Interviewer: The target is an integron gene cassette protein from Sphingomonadales: MDKVSPLAAPQLREELRSYLSELAADDPRAIWQQERQEGLSSGIDEVFHFFFDDHDFDKGDVGVVFFDPQEVAAVGAVKQALDAMLKVVGDKSDDDFVVHRLWVNVTTSARAAQEVLAA

The starting design is a 74-residue minibinder: RLEELMSIIFDKIQEIKSIPPDEEGKREAERLKEEARELLAELKRLAGEEEDERLSRSANRSYFDFSKEIPNAN

Predicted complex (target, then binder):
Amino acid sequence: MDKVSPLAAPQLREELRSYLSELAADDPRAIWQQERQEGLSSGIDEVFHFFFDDHDFDKGDVGVVFFDPQEVAAVGAVKQALDAMLKVVGDKSDDDFVVHRLWVNVTTSARAAQEVLAA
Amino acid sequence: RLEELMSIIFDKIQEIKSIPPDEEGKREAERLKEEARELLAELKRLAGEEEDERLSRSANRSYFDFSKEIPNAN
């Protein structure tokens, strides 16, 4: 058991896992709606802010949020799927993203990332 | 300020999770939960005053998630 190198921002890793869990869900709109009812600003806009405006989630985050480059690559795939969706859909609503035929790429990559971070 | 507070609350939650569930541990866990609730109230207040959108989003998200982790007296 090697806990010699704890992450510098484990709370950020937990925040990341929360977003991944939502993106991996069958219908994140239900989750986002419940969160909004409970007072949290939530939805597709917040997802894009988190992954593209607030954080880089790159190799520089090994030791901060990630334990190794495999985790970086897994989250990078989620970011790539989200970026592709943004280019096709544009600045639209939760519905426009989640019902789009390419949304499955986001959920698939999010589920794969969950498995990598859980390992 | 906000980042430090979030880290402190996160650490306290991990500490609470590590306490054995015997009678002495239950009392200690309740004490730590009350401390965490006070820190959460402060986090919520500071998040509402924060002008940096990145920090505000993170603090509000953390407040939401941390509140779920602490069995709520409210």

Where do they meet?

Designer: Every structure and outcome here is predicted, with no measurements involved. The site is mostly helical and rich in acidic residues. From the binder's third helix, Arg61 pairs with target Glu22 and Glu35, Arg57 pairs with target Asp54, and Phe64 lies against target Leu40. The first helix contributes Phe10.

Interviewer: Binder Phe10 rests on target Pro10, Gln11 and Glu14. Does swapping Phe10 to Tyr outperform the start?

Designer: Yes, in predicted binding, so it becomes the parent for further swaps. Tyrosine touches the same residues, which leaves the hydroxyl's benefit unexplained.

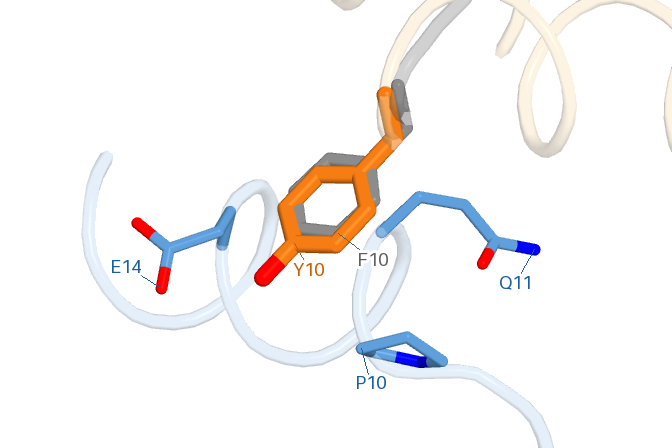
Phe10 to Tyr, with the old side chain gray, the new one orange, and target Pro10, Gln11 and Glu14 blue. In every panel, a dashed line is a polar contact in that particular model; the text goes by what most predictions agree on, which may be fewer bonds.

Interviewer: Besides its salt bridges, binder Arg61 touches target Glu15, Tyr19 and Leu40. Does Arg61 to Tyr impair binding?

Designer: Yes, predicted binding is badly impaired, and no reliable pose emerges. A neutral ring probably cannot replace a positive charge between glutamates.

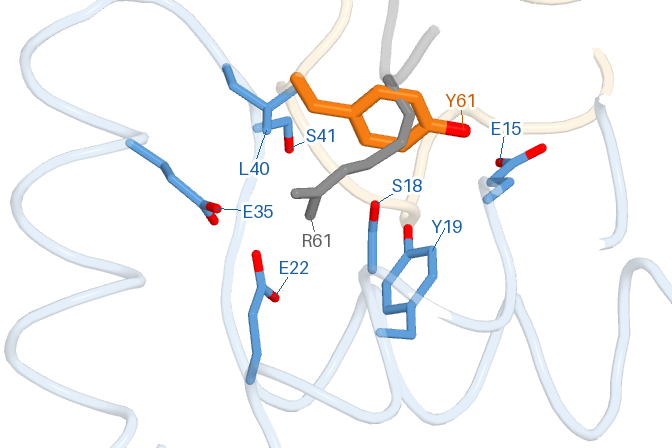
Arg61 to Tyr, overlaid on the parent's pose, with target Glu15, Tyr19, Glu22 and Glu35.

Interviewer: Does Arg61 to Lys, at the same spot, make a stronger binder?

Designer: No, it is predicted to be weaker. Lysine keeps both salt bridges but loses target Leu40. Binder Lys68 also loses its bridge to target Glu38, and binder Asp65 comes near the like-charged target Glu35. Arginine's shape seems to matter alongside its charge.

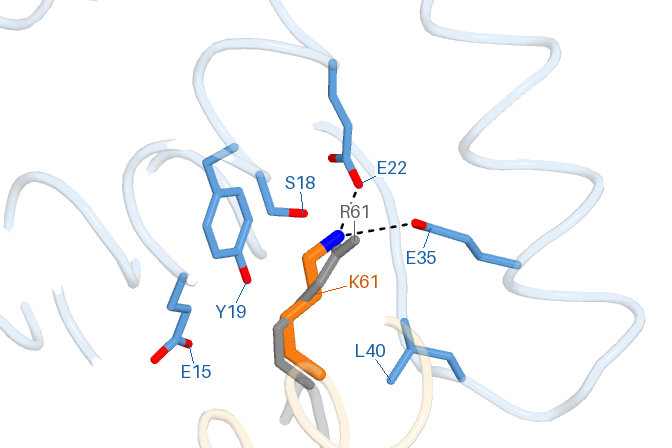
Arg61 to Lys, with target Glu22, Glu35 and Leu40.

Interviewer: Binder Ser7, in the first helix, only grazes target Gln11. Should I expect Ser7 to Leu to change binding?

Designer: Expect a change for the better; this becomes the parent. Leucine settles against target Pro10 and Gln11, probably burying nonpolar surface that serine cannot reach.

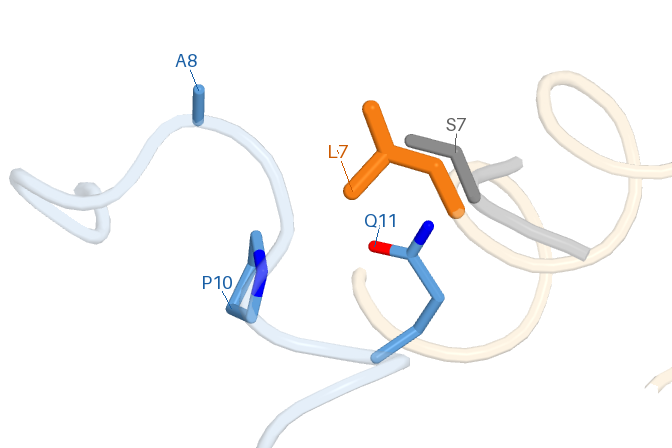
Ser7 to Leu, with target Ala8, Pro10 and Gln11.

Interviewer: Binder Tyr10 covers target Pro10, Gln11 and Glu14. Does Tyr10 to Thr outperform the parent?

Designer: No, it is predicted to underperform. Threonine keeps only Gln11, which binder Met6 now touches too. It appears too short to span the patch.

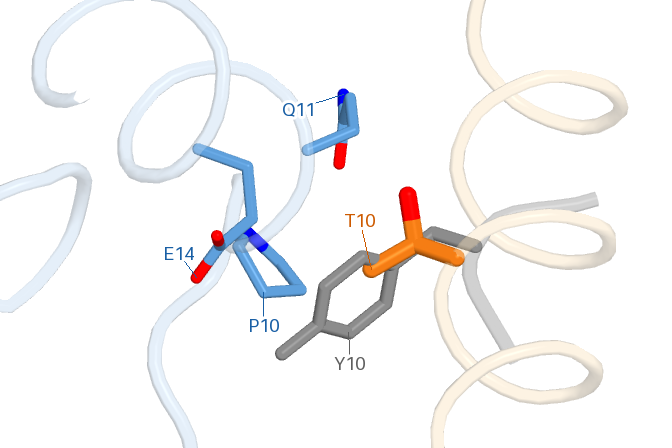
Tyr10 to Thr, with target Pro10, Gln11 and Glu14.

Interviewer: Binder Asn60, in the third helix, brushes target Leu40. Does Asn60 to Pro impair binding?

Designer: Yes, severely in the prediction, which finds no dependable pose. Proline may disturb the helix in this sequence; the faint original contact explains little.

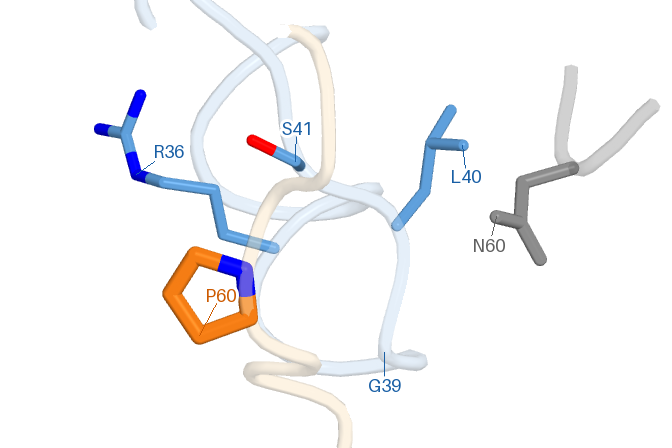
Asn60 to Pro, overlaid on the parent's pose, with target Arg36 and Leu40.

Interviewer: Take Ile13 to Val and Ser18 to Gly in the binder's first helix, plus Glu53 to Pro in its third. Ser18 grazes target Met1, and the others lack steady contacts. Is this variant stronger?

Designer: No, it is modelled as far weaker, with no clear placement. All these swaps could destabilize helices, but their effects are not separated here.

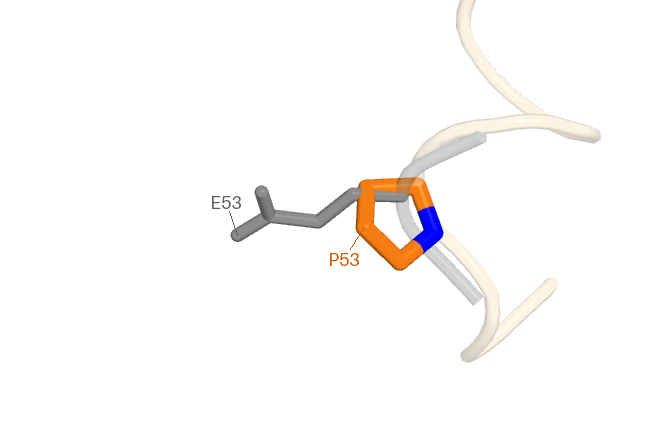
Glu53 to Pro, overlaid on the parent's pose, with no target residue close enough to draw.

Interviewer: Binder Phe64 lies against target Glu35, Glu38 and Leu40. Should Phe64 to Tyr leave binding intact or change it?

Designer: Predicted binding changes greatly for the worse, and the pose becomes uncertain. The added hydroxyl may be crowded or poorly solvated there.

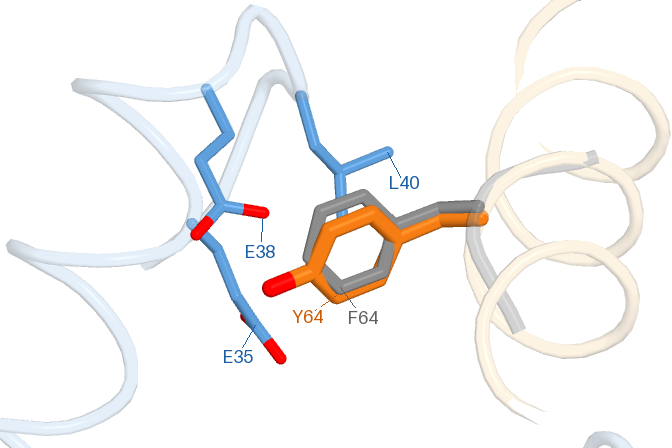
Phe64 to Tyr, overlaid on the parent's pose, with target Glu35, Glu38 and Leu40.

Interviewer: Binder Leu7 touches target Pro10 and Gln11, Arg57 meets target His49 and Asp54, and Arg61 bridges the glutamates. Do Leu7 to Val, Arg57 to Ile and Arg61 to Tyr together outperform the parent?

Designer: No, predicted binding falls far short, without a convincing pose. Losing the salt bridges is a plausible cause, and Arg61 to Tyr is already very damaging alone.

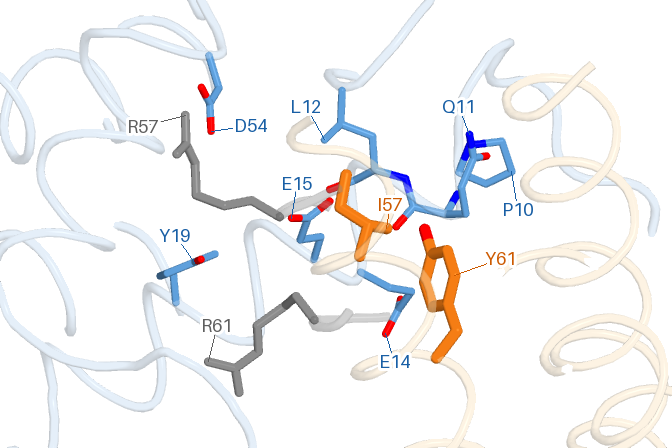
Arg61 to Tyr and Arg57 to Ile, overlaid on the parent's pose, with target Glu15, Tyr19 and Asp54.

Interviewer: Back to the binder's ring over target Pro10, Gln11 and Glu14. Does Tyr10 to Val impair binding?

Designer: Yes, computed binding is impaired. As with threonine, only Gln11 stays in contact, and binder Met6 joins it. Both results suggest this position needs a ring's reach.

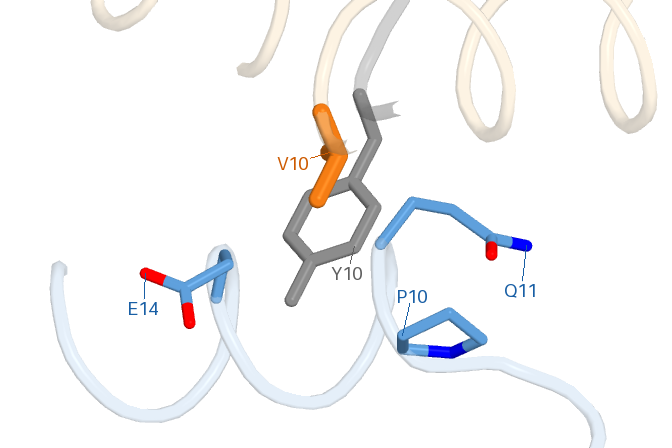
Tyr10 to Val, with target Pro10, Gln11 and Glu14.

Interviewer: Consider Arg1 to Ser, Asn60 to Pro and Asp65 to Ile. Arg1, at the binder's tip, has no lasting contact, Asn60 brushes target Leu40, and third-helix Asp65 hydrogen-bonds to target Ser18. Is this variant stronger?

Designer: Yes, it is predicted to be stronger and becomes the parent. Ile65 rests on target Glu15 and Ser18, while binder Arg61 gains hydrogen bonds to target Ser18 and Tyr19. Ser1 and Pro60 add no contacts. Replacing an acid with a nonpolar group beside this acidic surface may help, but that swap is not isolated. Proline, harmful alone, is accommodated in this combination.

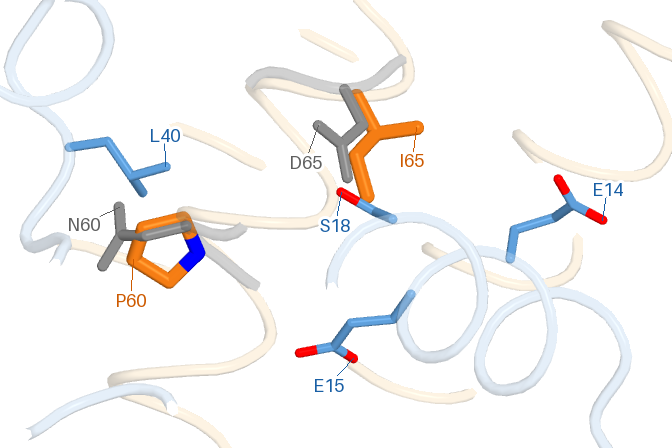
Asp65 to Ile and Asn60 to Pro, with target Glu15, Ser18 and Leu40.

Interviewer: Binder Ile13 has no regular partner on the target. Should I expect Ile13 to Val alone to change binding?

Designer: Expect a large change for the worse, with no settled pose. The contacts do not explain it; perhaps the binder's internal packing suffers.

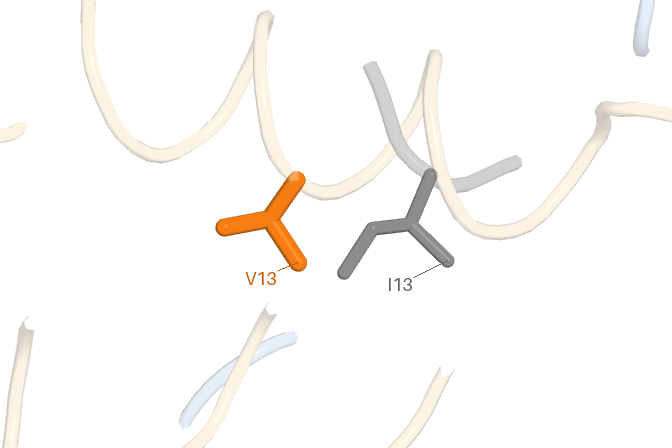
Ile13 to Val, overlaid on the parent's pose, with no target residue close enough to draw.

Interviewer: Binder Leu7 sits against target Pro10 and Gln11. Does Leu7 to Ala outperform the parent?

Designer: No, it is predicted to underperform badly and cannot be placed reliably. Alanine probably lacks the reach, consistent with leucine's advantage over serine.

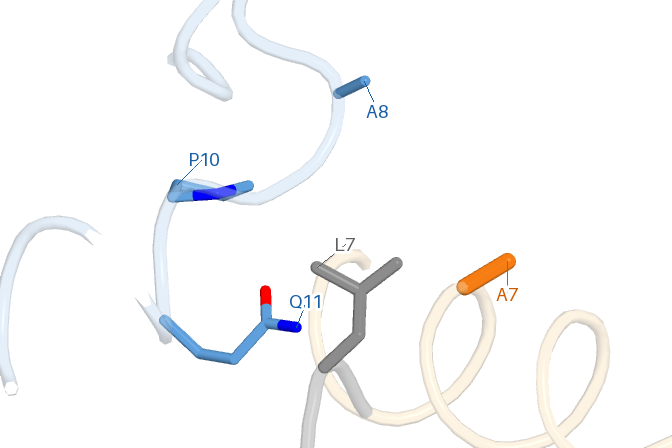
Leu7 to Ala, overlaid on the parent's pose, with target Ala8, Pro10 and Gln11.

Interviewer: Binder Gln14, in the first helix, makes no persistent target contact. Does Gln14 to Asn impair binding?

Designer: Yes, modelled binding drops sharply and the pose is unresolved. Contacts offer no reason, though asparagine generally suits helices less well.

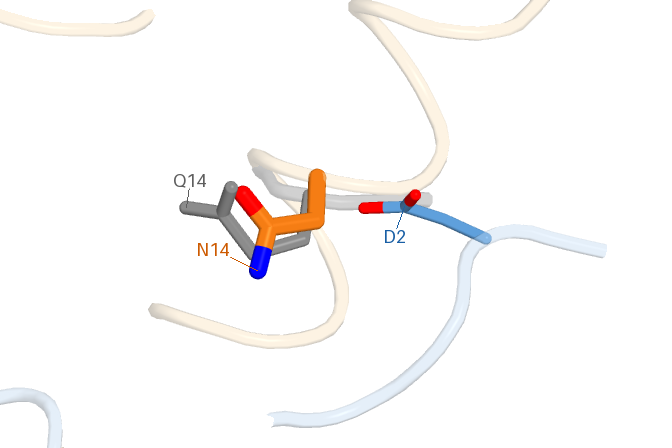
Gln14 to Asn, overlaid on the parent's pose, with target Asp2.

Interviewer: Binder Tyr63, in the third helix, also lacks a steady target contact. Does Tyr63 to His make a stronger binder?

Designer: No, a far weaker one by prediction, with no trustworthy pose. Tyrosine might support the fold, but the interface gives no explanation.

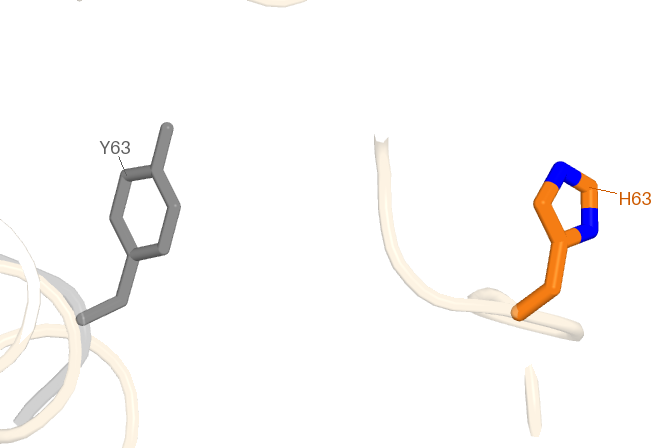
Tyr63 to His, overlaid on the parent's pose, with no target residue close enough to draw.

Interviewer: Binder Arg54, in the same helix, leans on target Asp54. Should Arg54 to Leu leave binding intact or change it?

Designer: Predicted binding becomes much worse, with no secure placement. Even without a salt bridge, a positive side chain probably suits this acidic neighbor better than leucine.

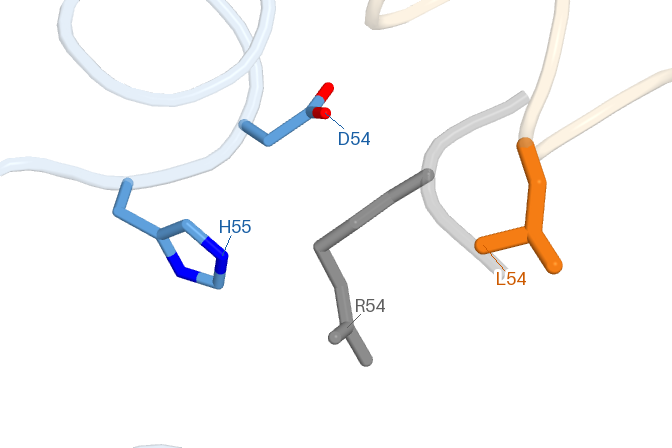
Arg54 to Leu, overlaid on the parent's pose, with target Asp54 and His55.

Interviewer: Binder Lys26, in the second helix, has no steady target contact, Arg61 holds its salt bridges and hydrogen bonds, and Ile65 touches target Glu15 and Ser18. Do Lys26 to Arg, Arg61 to Lys and Ile65 to Asn together outperform the parent?

Designer: No, computed binding is far poorer, and the pose is uncertain. Lysine at 61 hurts alone in an earlier parent, and losing isoleucine's packing may compound that.

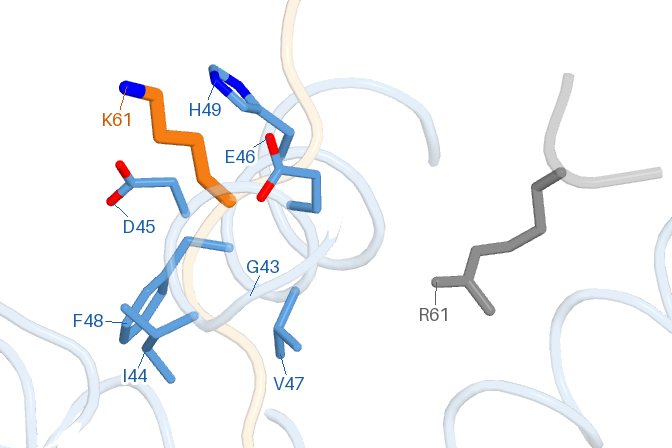
Arg61 to Lys, overlaid on the parent's pose, with target residues Gly43 through His49.

Interviewer: Binder Ser58, in the third helix, hydrogen-bonds to target Glu15. Does Ser58 to Lys impair binding?

Designer: Yes, predicted binding is heavily impaired, with no well-defined pose. Despite its complementary charge, lysine may be too long to fit where serine does.

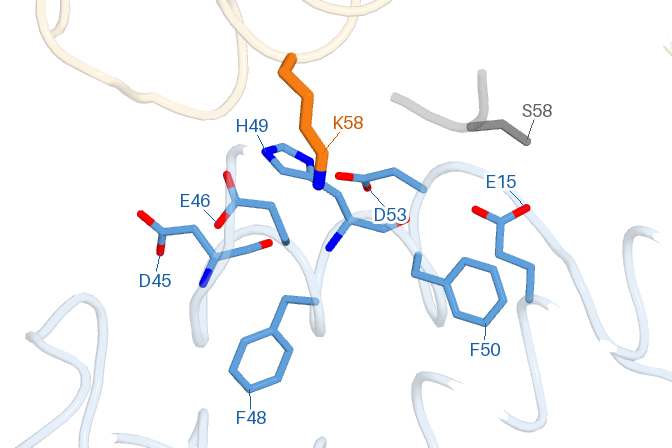
Ser58 to Lys, overlaid on the parent's pose, with target Glu15, His49 and Asp53.

Interviewer: Which design comes out best?

Designer: The one carrying Arg1 to Ser, Ser7 to Leu, Phe10 to Tyr, Asn60 to Pro and Asp65 to Ile, predicted to bind far better than the start: SLEELMLIIYDKIQEIKSIPPDEEGKREAERLKEEARELLAELKRLAGEEEDERLSRSAPRSYFIFSKEIPNAN

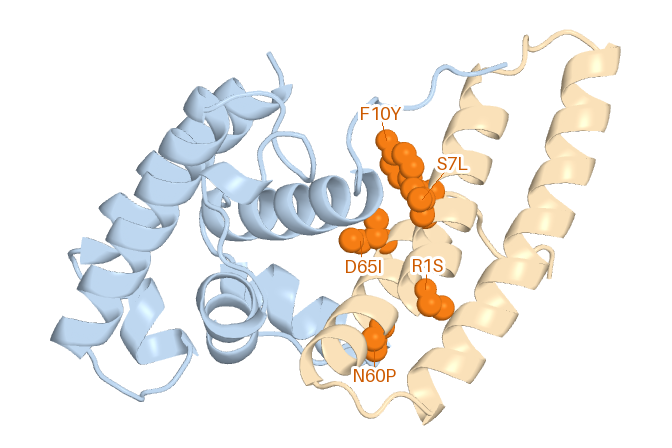
The final complex, with the target pale blue, the binder pale orange, and side chains that differ from the start as orange spheres.

Interviewer: What does this target want from a binder?

Designer: The predictions favor well-placed arginines along the third helix: Arg61 between target Glu22 and Glu35, and Arg54 and Arg57 beside target Asp54. Binder Lys68 adds a bridge to target Glu38. Around these, they favor a small hydrogen-bonding serine at 58, phenylalanine at 64 and, on evidence from a combined swap, isoleucine at 65. On the first helix, Leu7 and Tyr10 supply the bulk to cover target Pro10 and Gln11.

They disfavor shrinking binder positions 7 or 10, replacing Arg54 or Arg61, lysine at 58 and tyrosine at 64. Proline at 60 depends on its context. They also favor keeping binder Ile13, Gln14 and Tyr63, where modest swaps are costly despite the lack of steady target contact.